# Side-chain edits to a minibinder against an MXAN-0049 immunity domain protein

## The starting design

The starting design is a 64-residue minibinder with four helices, modelled against a bacterial Immunity MXAN-0049 protein domain-containing protein. All structures and effects on binding described here come from prediction, not from laboratory measurement.

Target sequence: MKNNRYFELYEKYKRDVNFVFDEESNGLTGVDLREGKIYNFEEPVRYTVDKLDSYIDSYDILPTIGGILVSEKLKKQFNDLSNKDLSFFPSIIYDEKGNSNNNFYFVSILNIVSCMDIEKSVIEKTRYGTTKIKKLIFKPNCLGEHLIVRMKEHDSYIIVSEEFKKRCEDSKLKGVEFIEEGDSIYTNI

Starting binder sequence: RRERRRRIKRYVLKSAREGEPNAQKALERRGIDVEEVEEKSDEELDAYVDELDENGGVLDDLFV

Computed backbone of the complex, before any changes:
Amino acid sequence: MKNNRYFELYEKYKRDVNFVFDEESNGLTGVDLREGKIYNFEEPVRYTVDKLDSYIDSYDILPTIGGILVSEKLKKQFNDLSNKDLSFFPSIIYDEKGNSNNNFYFVSILNIVSCMDIEKSVIEKTRYGTTKIKKLIFKPNCLGEHLIVRMKEHDSYIIVSEEFKKRCEDSKLKGVEFIEEGDSIYTNI
Amino acid sequence: RRERRRRIKRYVLKSAREGEPNAQKALERRGIDVEEVEEKSDEELDAYVDELDENGGVLDDLFV
């Protein structure tokens, strides 16, 4: 059987900050964002941060808590995935001084796919049933034709194909990181 | 302003309890034990947010 390579998608930014989804302003919870659907917002999706850095626009993905923010450059590289694997919406980021940035797009990942090889992976369960992953091994060909999915076994994990990774690398997208199979958030923190 | 920051702290803690990687990383960088947060009930989590507010706003510098 052919062994396809998959990766966990992660963000890397110059400064240790997070762009936080504003649940109250947007009328959605973080859990809602992981439901794999197309959202029809009436206004740009609002995020908050302490300070908008002068270099923020050089990045193609931002470290967020809640959802995903990407540049127009990244969006264009994946336009063929629009309304198949991804949907894009305008966003706006506010900082504490009232400055704003609207150059990024909110992304919804539309497919939730079983990716984890339960027998080969090392996991624990929290008291609330959340899977805590110590070592992540993927099932063969688990993404099929999809380039990017949410992992059904833990929907905060975003899994991408080698083609997704190659497009990012060929386009020299900044701020994108790929975690190899066999690693997890606990092995890379 | 204080109430908004409290809601953001609660959201970050709740996200970390649910295993969101960026939220868990943010807590660990601030000396908060993610494993303890993962085991808190909603009531315990709300009380913990109140403790953080009373003790000088440990998470304030992350999301302010």

The binder's basic N-terminus forms salt bridges with target E96 and E24, and further along helix 1, binder Y11 and V12 lie against target I65. In helix 2, binder P21 rests on target S156 and I185, N22 hydrogen bonds to target E11 and the backbone of T64, and R29 and R30 pair with target D16. Helix 3 and the residues after it meet the target between T126 and K132.

Each candidate is made from, and compared with, the best design so far, called the parent. Edits always refer to binder positions.

## E39→R and L62→V

The first candidate combines E39→R and L62→V, which together are predicted to hurt binding. In the parent, the backbone of E39 in helix 3 hydrogen bonds to target R127, while L62 in the C-terminal loop only grazes target N18. The candidate cannot be placed reliably on the target, so its contacts offer no explanation. An arginine near target R127 might be repelled, but neither edit is tested alone. The starting design remains the parent.

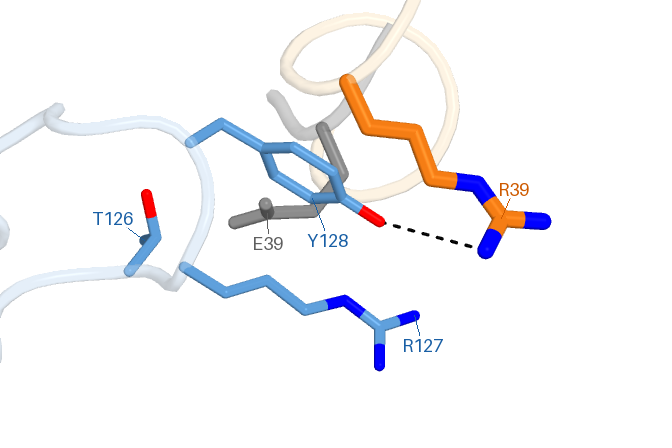
E39→R beside target T126, R127 and Y128, with the old side chain in gray, the new one in orange and target residues in blue. Each close-up shows one of several predicted models, with close polar atoms joined by dashes; the discussion ignores those that don't recur across predictions.

## P21→K

The P21→K variant is predicted to bind more tightly than the parent. Proline, at the start of helix 2, lies against target S156 and I185. Lysine keeps the I185 contact, reaches target Y157, forms a salt bridge with target E8 and hydrogen bonds through its backbone to S156. Its longer, flexible side chain plausibly covers a surface that proline cannot reach. Helix 1 also gains some packing, while helix 3 loses contacts with target K132. K21 is carried forward.

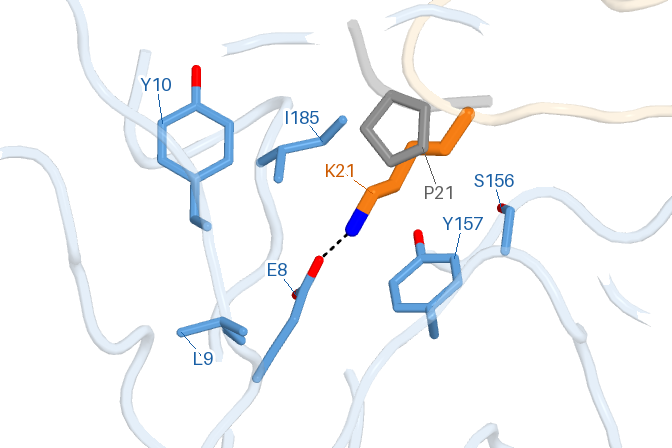
P21→K among target E8, Y10, S156, Y157 and I185.

## R7→Q and L62→F

With R7→Q and L62→F, modelled target engagement is comparable to the parent's. In helix 1, glutamine trades the salt bridges of R7 with target D22 and E24 for a hydrogen bond to E24. Phenylalanine settles against target N18, V20 and I65, a region leucine hardly engages, and its backbone bonds to that of target D50. Added packing may offset the lost charge pairs, or both edits may matter little. The parent is retained.

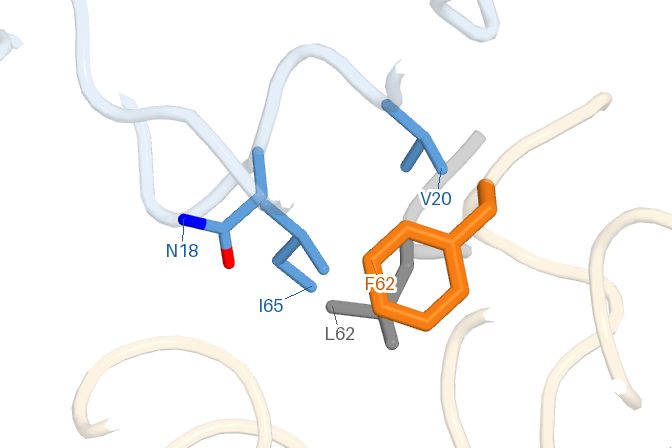
L62→F with target N18, V20 and I65.

## E38→Q

After E38→Q, predicted affinity is maintained. The glutamate in helix 3 hydrogen bonds to target T126 and T130 and lies against T126 and Y128, whereas glutamine keeps only the bond to T130. This suggests that neither the charge nor the extra contacts contribute much. The edit is not adopted.

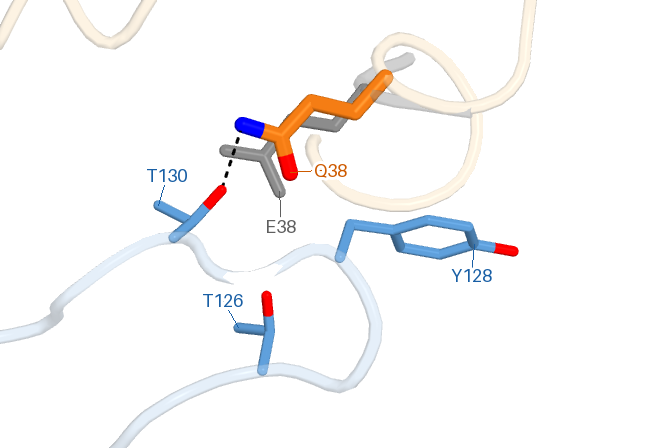
E38→Q near target T126, Y128 and T130.

## E28→Y

The next edit, E28→Y, is expected to weaken binding. In the parent, this helix 2 glutamate forms a salt bridge with target K132. Tyrosine gives that up and leans on I189 at the target's C-terminus, probably a poor exchange for a charge pair. Contacts also shift along helix 1, so the cause may not be wholly local. E28 stays.

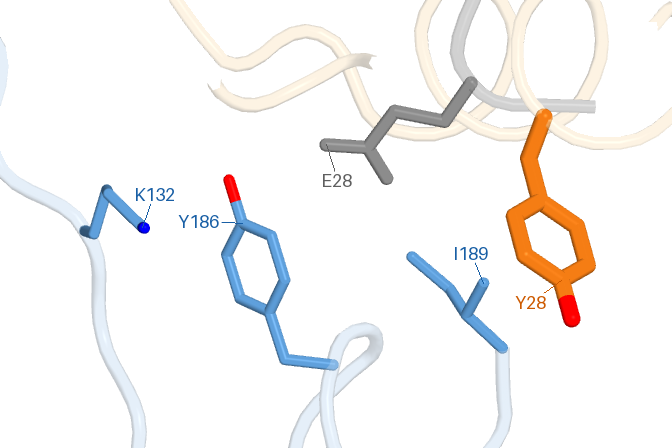
E28→Y with target K132, Y186 and I189.

## Y11→Q and E39→Q

The candidate bearing Y11→Q and E39→Q is computed to bind more tightly than the parent. Y11 in helix 1 spreads over target V20, F21, E23 and I65. Glutamine covers less surface, but hydrogen bonds to the backbone of target F21 and E23, as its amide is well suited to do. At position 39, a salt bridge with target R127 gives way to a hydrogen bond to target Y128, with packing on that ring preserved. Either new polar contact could account for the gain, and both edits pass into the new parent.

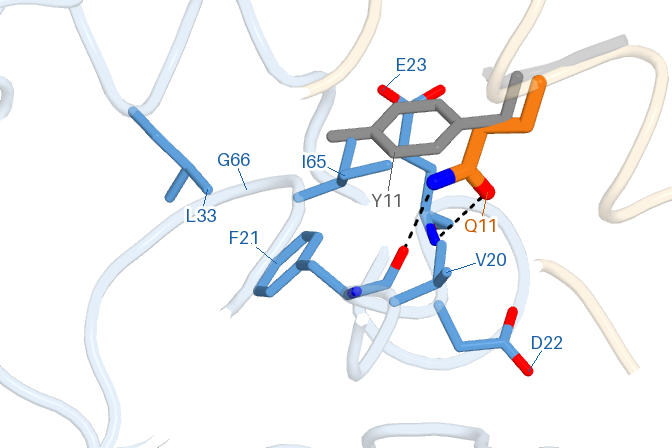
Y11→Q beside target V20, F21, E23 and I65.

## R1→H and Q11→N

Under R1→H and Q11→N, predicted target engagement is sharply reduced. Histidine at the N-terminus rests on target E96, which arginine only brushes. Asparagine still lies against target E23 but loses both of glutamine's bonds to the target backbone. Being one methylene shorter, it probably cannot reach them, although a contribution from H1 cannot be excluded. The parent is unchanged.

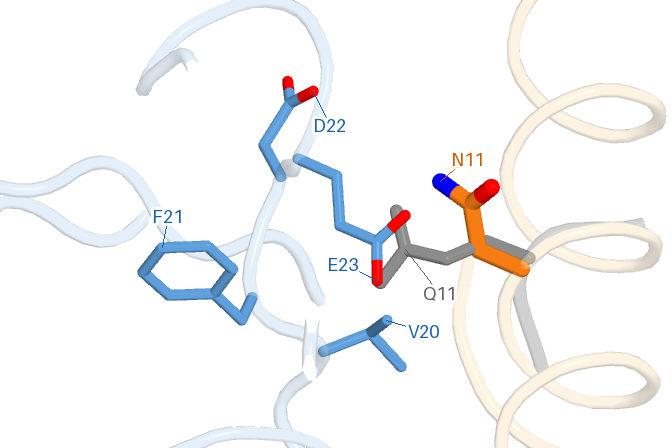
Q11→N alongside target V20, F21, D22 and E23.

## R5→H, E18→D, E35→D and L45→I

With R5→H, E18→D, E35→D and L45→I together, predicted affinity improves. In helix 1, H5 replaces a salt bridge to target E96 with a hydrogen bond and packing. D18 likewise gives up a salt bridge with target R34, instead bonding to it through the backbone and touching target V31. In helix 3, E35 contacts only target T126, while the shorter D35 adds Y128 and a salt bridge with K132. Position 45, in helix 4, makes no persistent target contact in either form. The fit of D35 is a plausible source of the gain, but no edit is isolated. All four are carried forward.

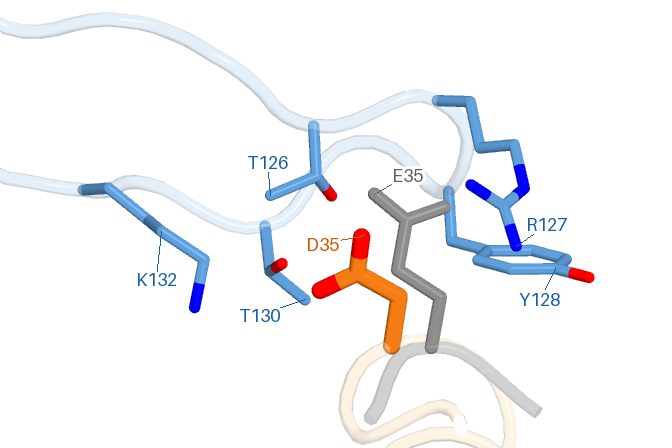
E35→D with target T126, R127, Y128, T130 and K132.

## V12→Y and K25→R

The pair V12→Y and K25→R is predicted to help binding greatly. Valine in helix 1 sits against target V20 and I65; tyrosine keeps I65 and adds a hydrogen bond to target N18. In helix 2, K25 scarcely meets target Y10, whereas the broad guanidinium-bearing side chain of R25 lies against both Y10 and I185. Elsewhere, binder R30 regains its salt bridge with target D16, and the backbones of binder G19 and V64 bond to target S156 and D50, while Q11 loses its bond to target E23. Both larger side chains appear to use previously unexploited surface. This candidate becomes the parent.

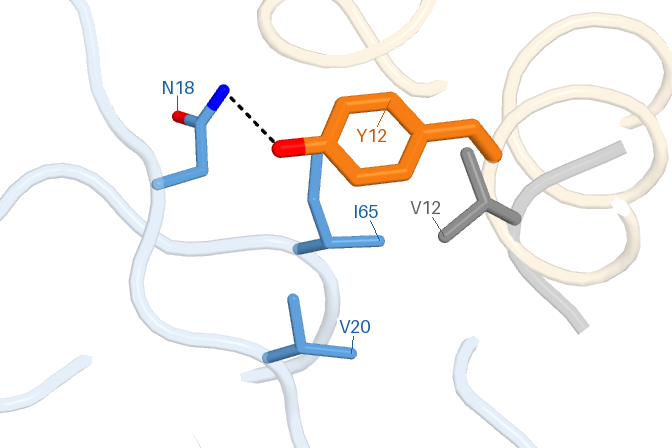
V12→Y beside target N18, V20 and I65.

## Q11→Y and K21→P

Restoring two starting residues, Q11→Y and K21→P, gives a variant expected to bind less tightly than the parent. Tyrosine recovers broad packing on target V20, F21, E23, G30 and I65, but forfeits the bond to the F21 backbone. Proline loses target E8 and Y157 and hardly reaches S156. Binder Y12 also loses its bond to target N18. The extra packing apparently does not make up for these losses, and the parent is kept.

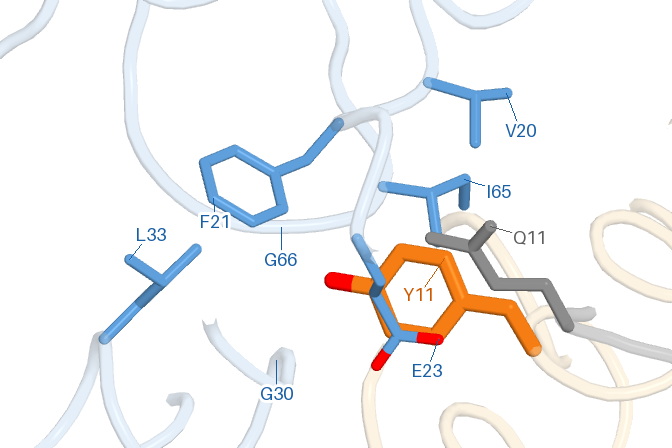
Q11→Y among target V20, F21, E23, G30 and I65.

## Y12→F and R30→L

For Y12→F with R30→L, modelled target engagement falls below the parent's. Phenylalanine lies against target N18, V20 and I65, but has no hydroxyl to bond to N18. Leucine in helix 2 loses the salt bridge with target D16 and finds no lasting contact in its place. Each edit removes a polar interaction, and either loss could be responsible. Neither is adopted.

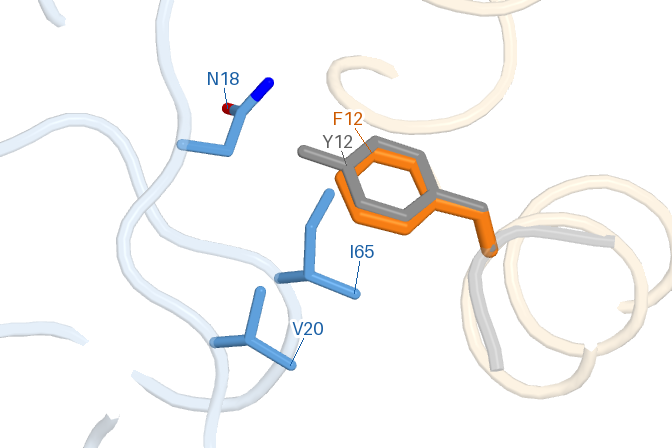
Y12→F with target N18, V20 and I65.

## R25→E, R30→E, D35→Q and E38→D

Following R25→E, R30→E, D35→Q and E38→D, predicted affinity worsens greatly. E25 leaves target Y10 and I185 for Y186, and E30 loses the salt bridge with target D16. Q35 gives up target T126, Y128 and K132, while position 38 remains marginal. The binder shifts on the target, and its N22 no longer bonds to target E11. Two charge reversals in helix 2, which faces target E8, E11 and D16, probably introduce repulsion, though the losses at position 35 may matter too. The parent stands.

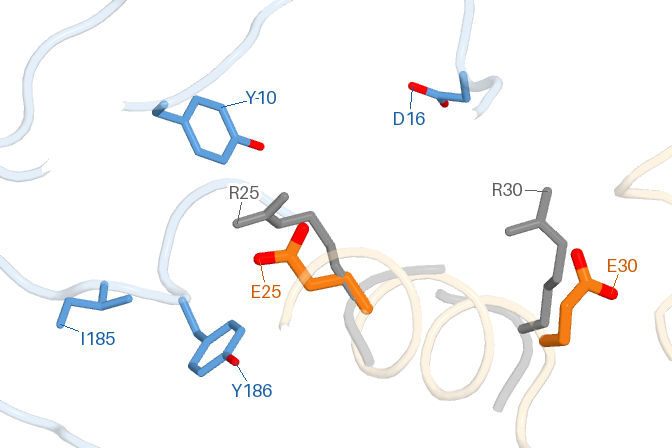
R25→E and R30→E with target Y10, D16, I185 and Y186.

## K21→M

The edit K21→M is predicted to leave binding essentially unchanged. Methionine cannot form the salt bridge with target E8, but it still lies against target S156 and Y157, and its backbone bonds to S156. Taken with the proline results, this suggests that a long, flexible side chain matters more here than a positive charge. The parent keeps K21.

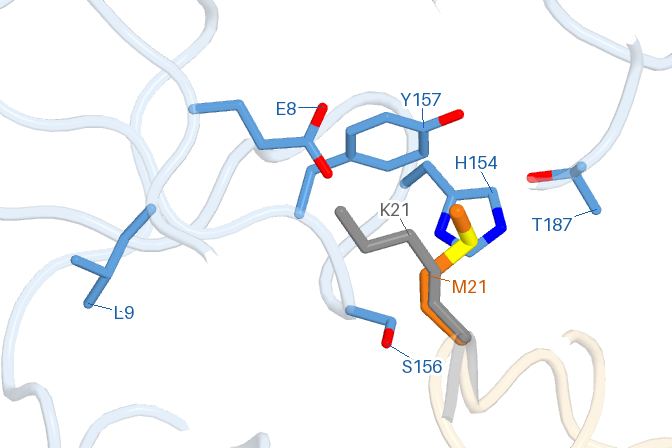
K21→M near target E8, H154, S156 and Y157.

## E38→D

The E38→D variant is computed to bind about as tightly as the parent. Both side chains make only glancing contact with target T130, consistent with a peripheral position that also accepts glutamine. The large predicted loss in the earlier candidate containing D38 therefore probably arises from its other edits. E38 is retained.

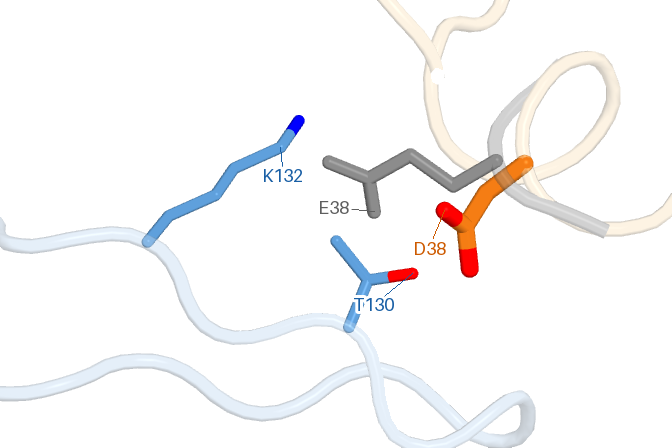
E38→D beside target T130 and K132.

## Q11→V and L62→R

With Q11→V and L62→R, predicted target engagement is far below the parent's. Valine touches target V20 but has no amide to bond to the backbone of target F21, and it also loses E23. Position 62 moves from faint contact with target D50 to equally faint contact with target D16, and nearby binder V64 loses its bond to D50. The result fits the other replacements of Q11, although R62 may share responsibility. Neither edit is kept.

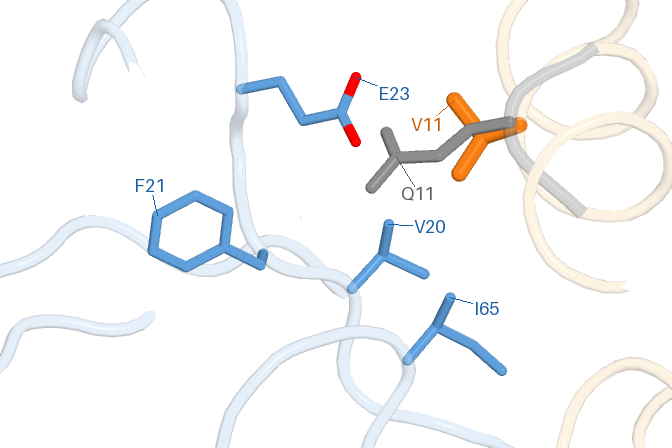
Q11→V with target V20, F21, E23 and I65.

## The best design and what the target favors

The best design is the one produced by V12→Y and K25→R, and it also carries R5→H, Y11→Q, E18→D, P21→K, E35→D, E39→Q and L45→I. It is predicted to bind far better than the starting design, with a confidently modelled interface.

Final binder sequence: RRERHRRIKRQYLKSARDGEKNAQRALERRGIDVDEVEQKSDEEIDAYVDELDENGGVLDDLFV

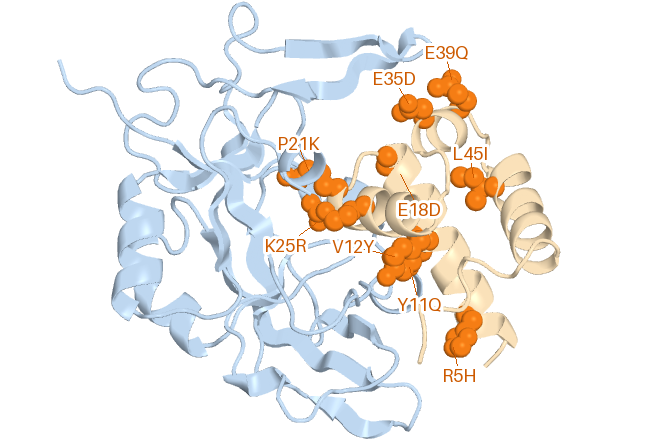
The final complex, with the target in pale blue, the binder in pale orange and side chains that differ from the start as orange spheres.

In helix 1, the predictions favor side chains that make specific hydrogen bonds: glutamine at 11, long enough to reach the backbone of target F21, and tyrosine at 12, bonding to target N18 while covering I65. Helix 2 is best served by a long side chain at 21, either lysine or methionine, against target S156 and Y157, and by arginine at 25 against target Y10 and I185. Binder N22, bonded to target E11 and T64, and binder R29 and R30, paired with target D16, complete that surface. In helix 3, the favored design uses aspartate at 35 for target K132 and glutamine at 39 against target Y128, while position 38 tolerates glutamate, glutamine or aspartate.

The predictions argue against proline at 21 and tyrosine at 28. With less certainty, because these edits come in combinations, they also disfavor asparagine, valine or tyrosine at 11, removal of the hydroxyl at 12, acidic residues at 25 and 30, and any loss of the charge pair with target D16. Overall, the modelled target favors well-placed polar groups supported by packing over added hydrophobic contact alone.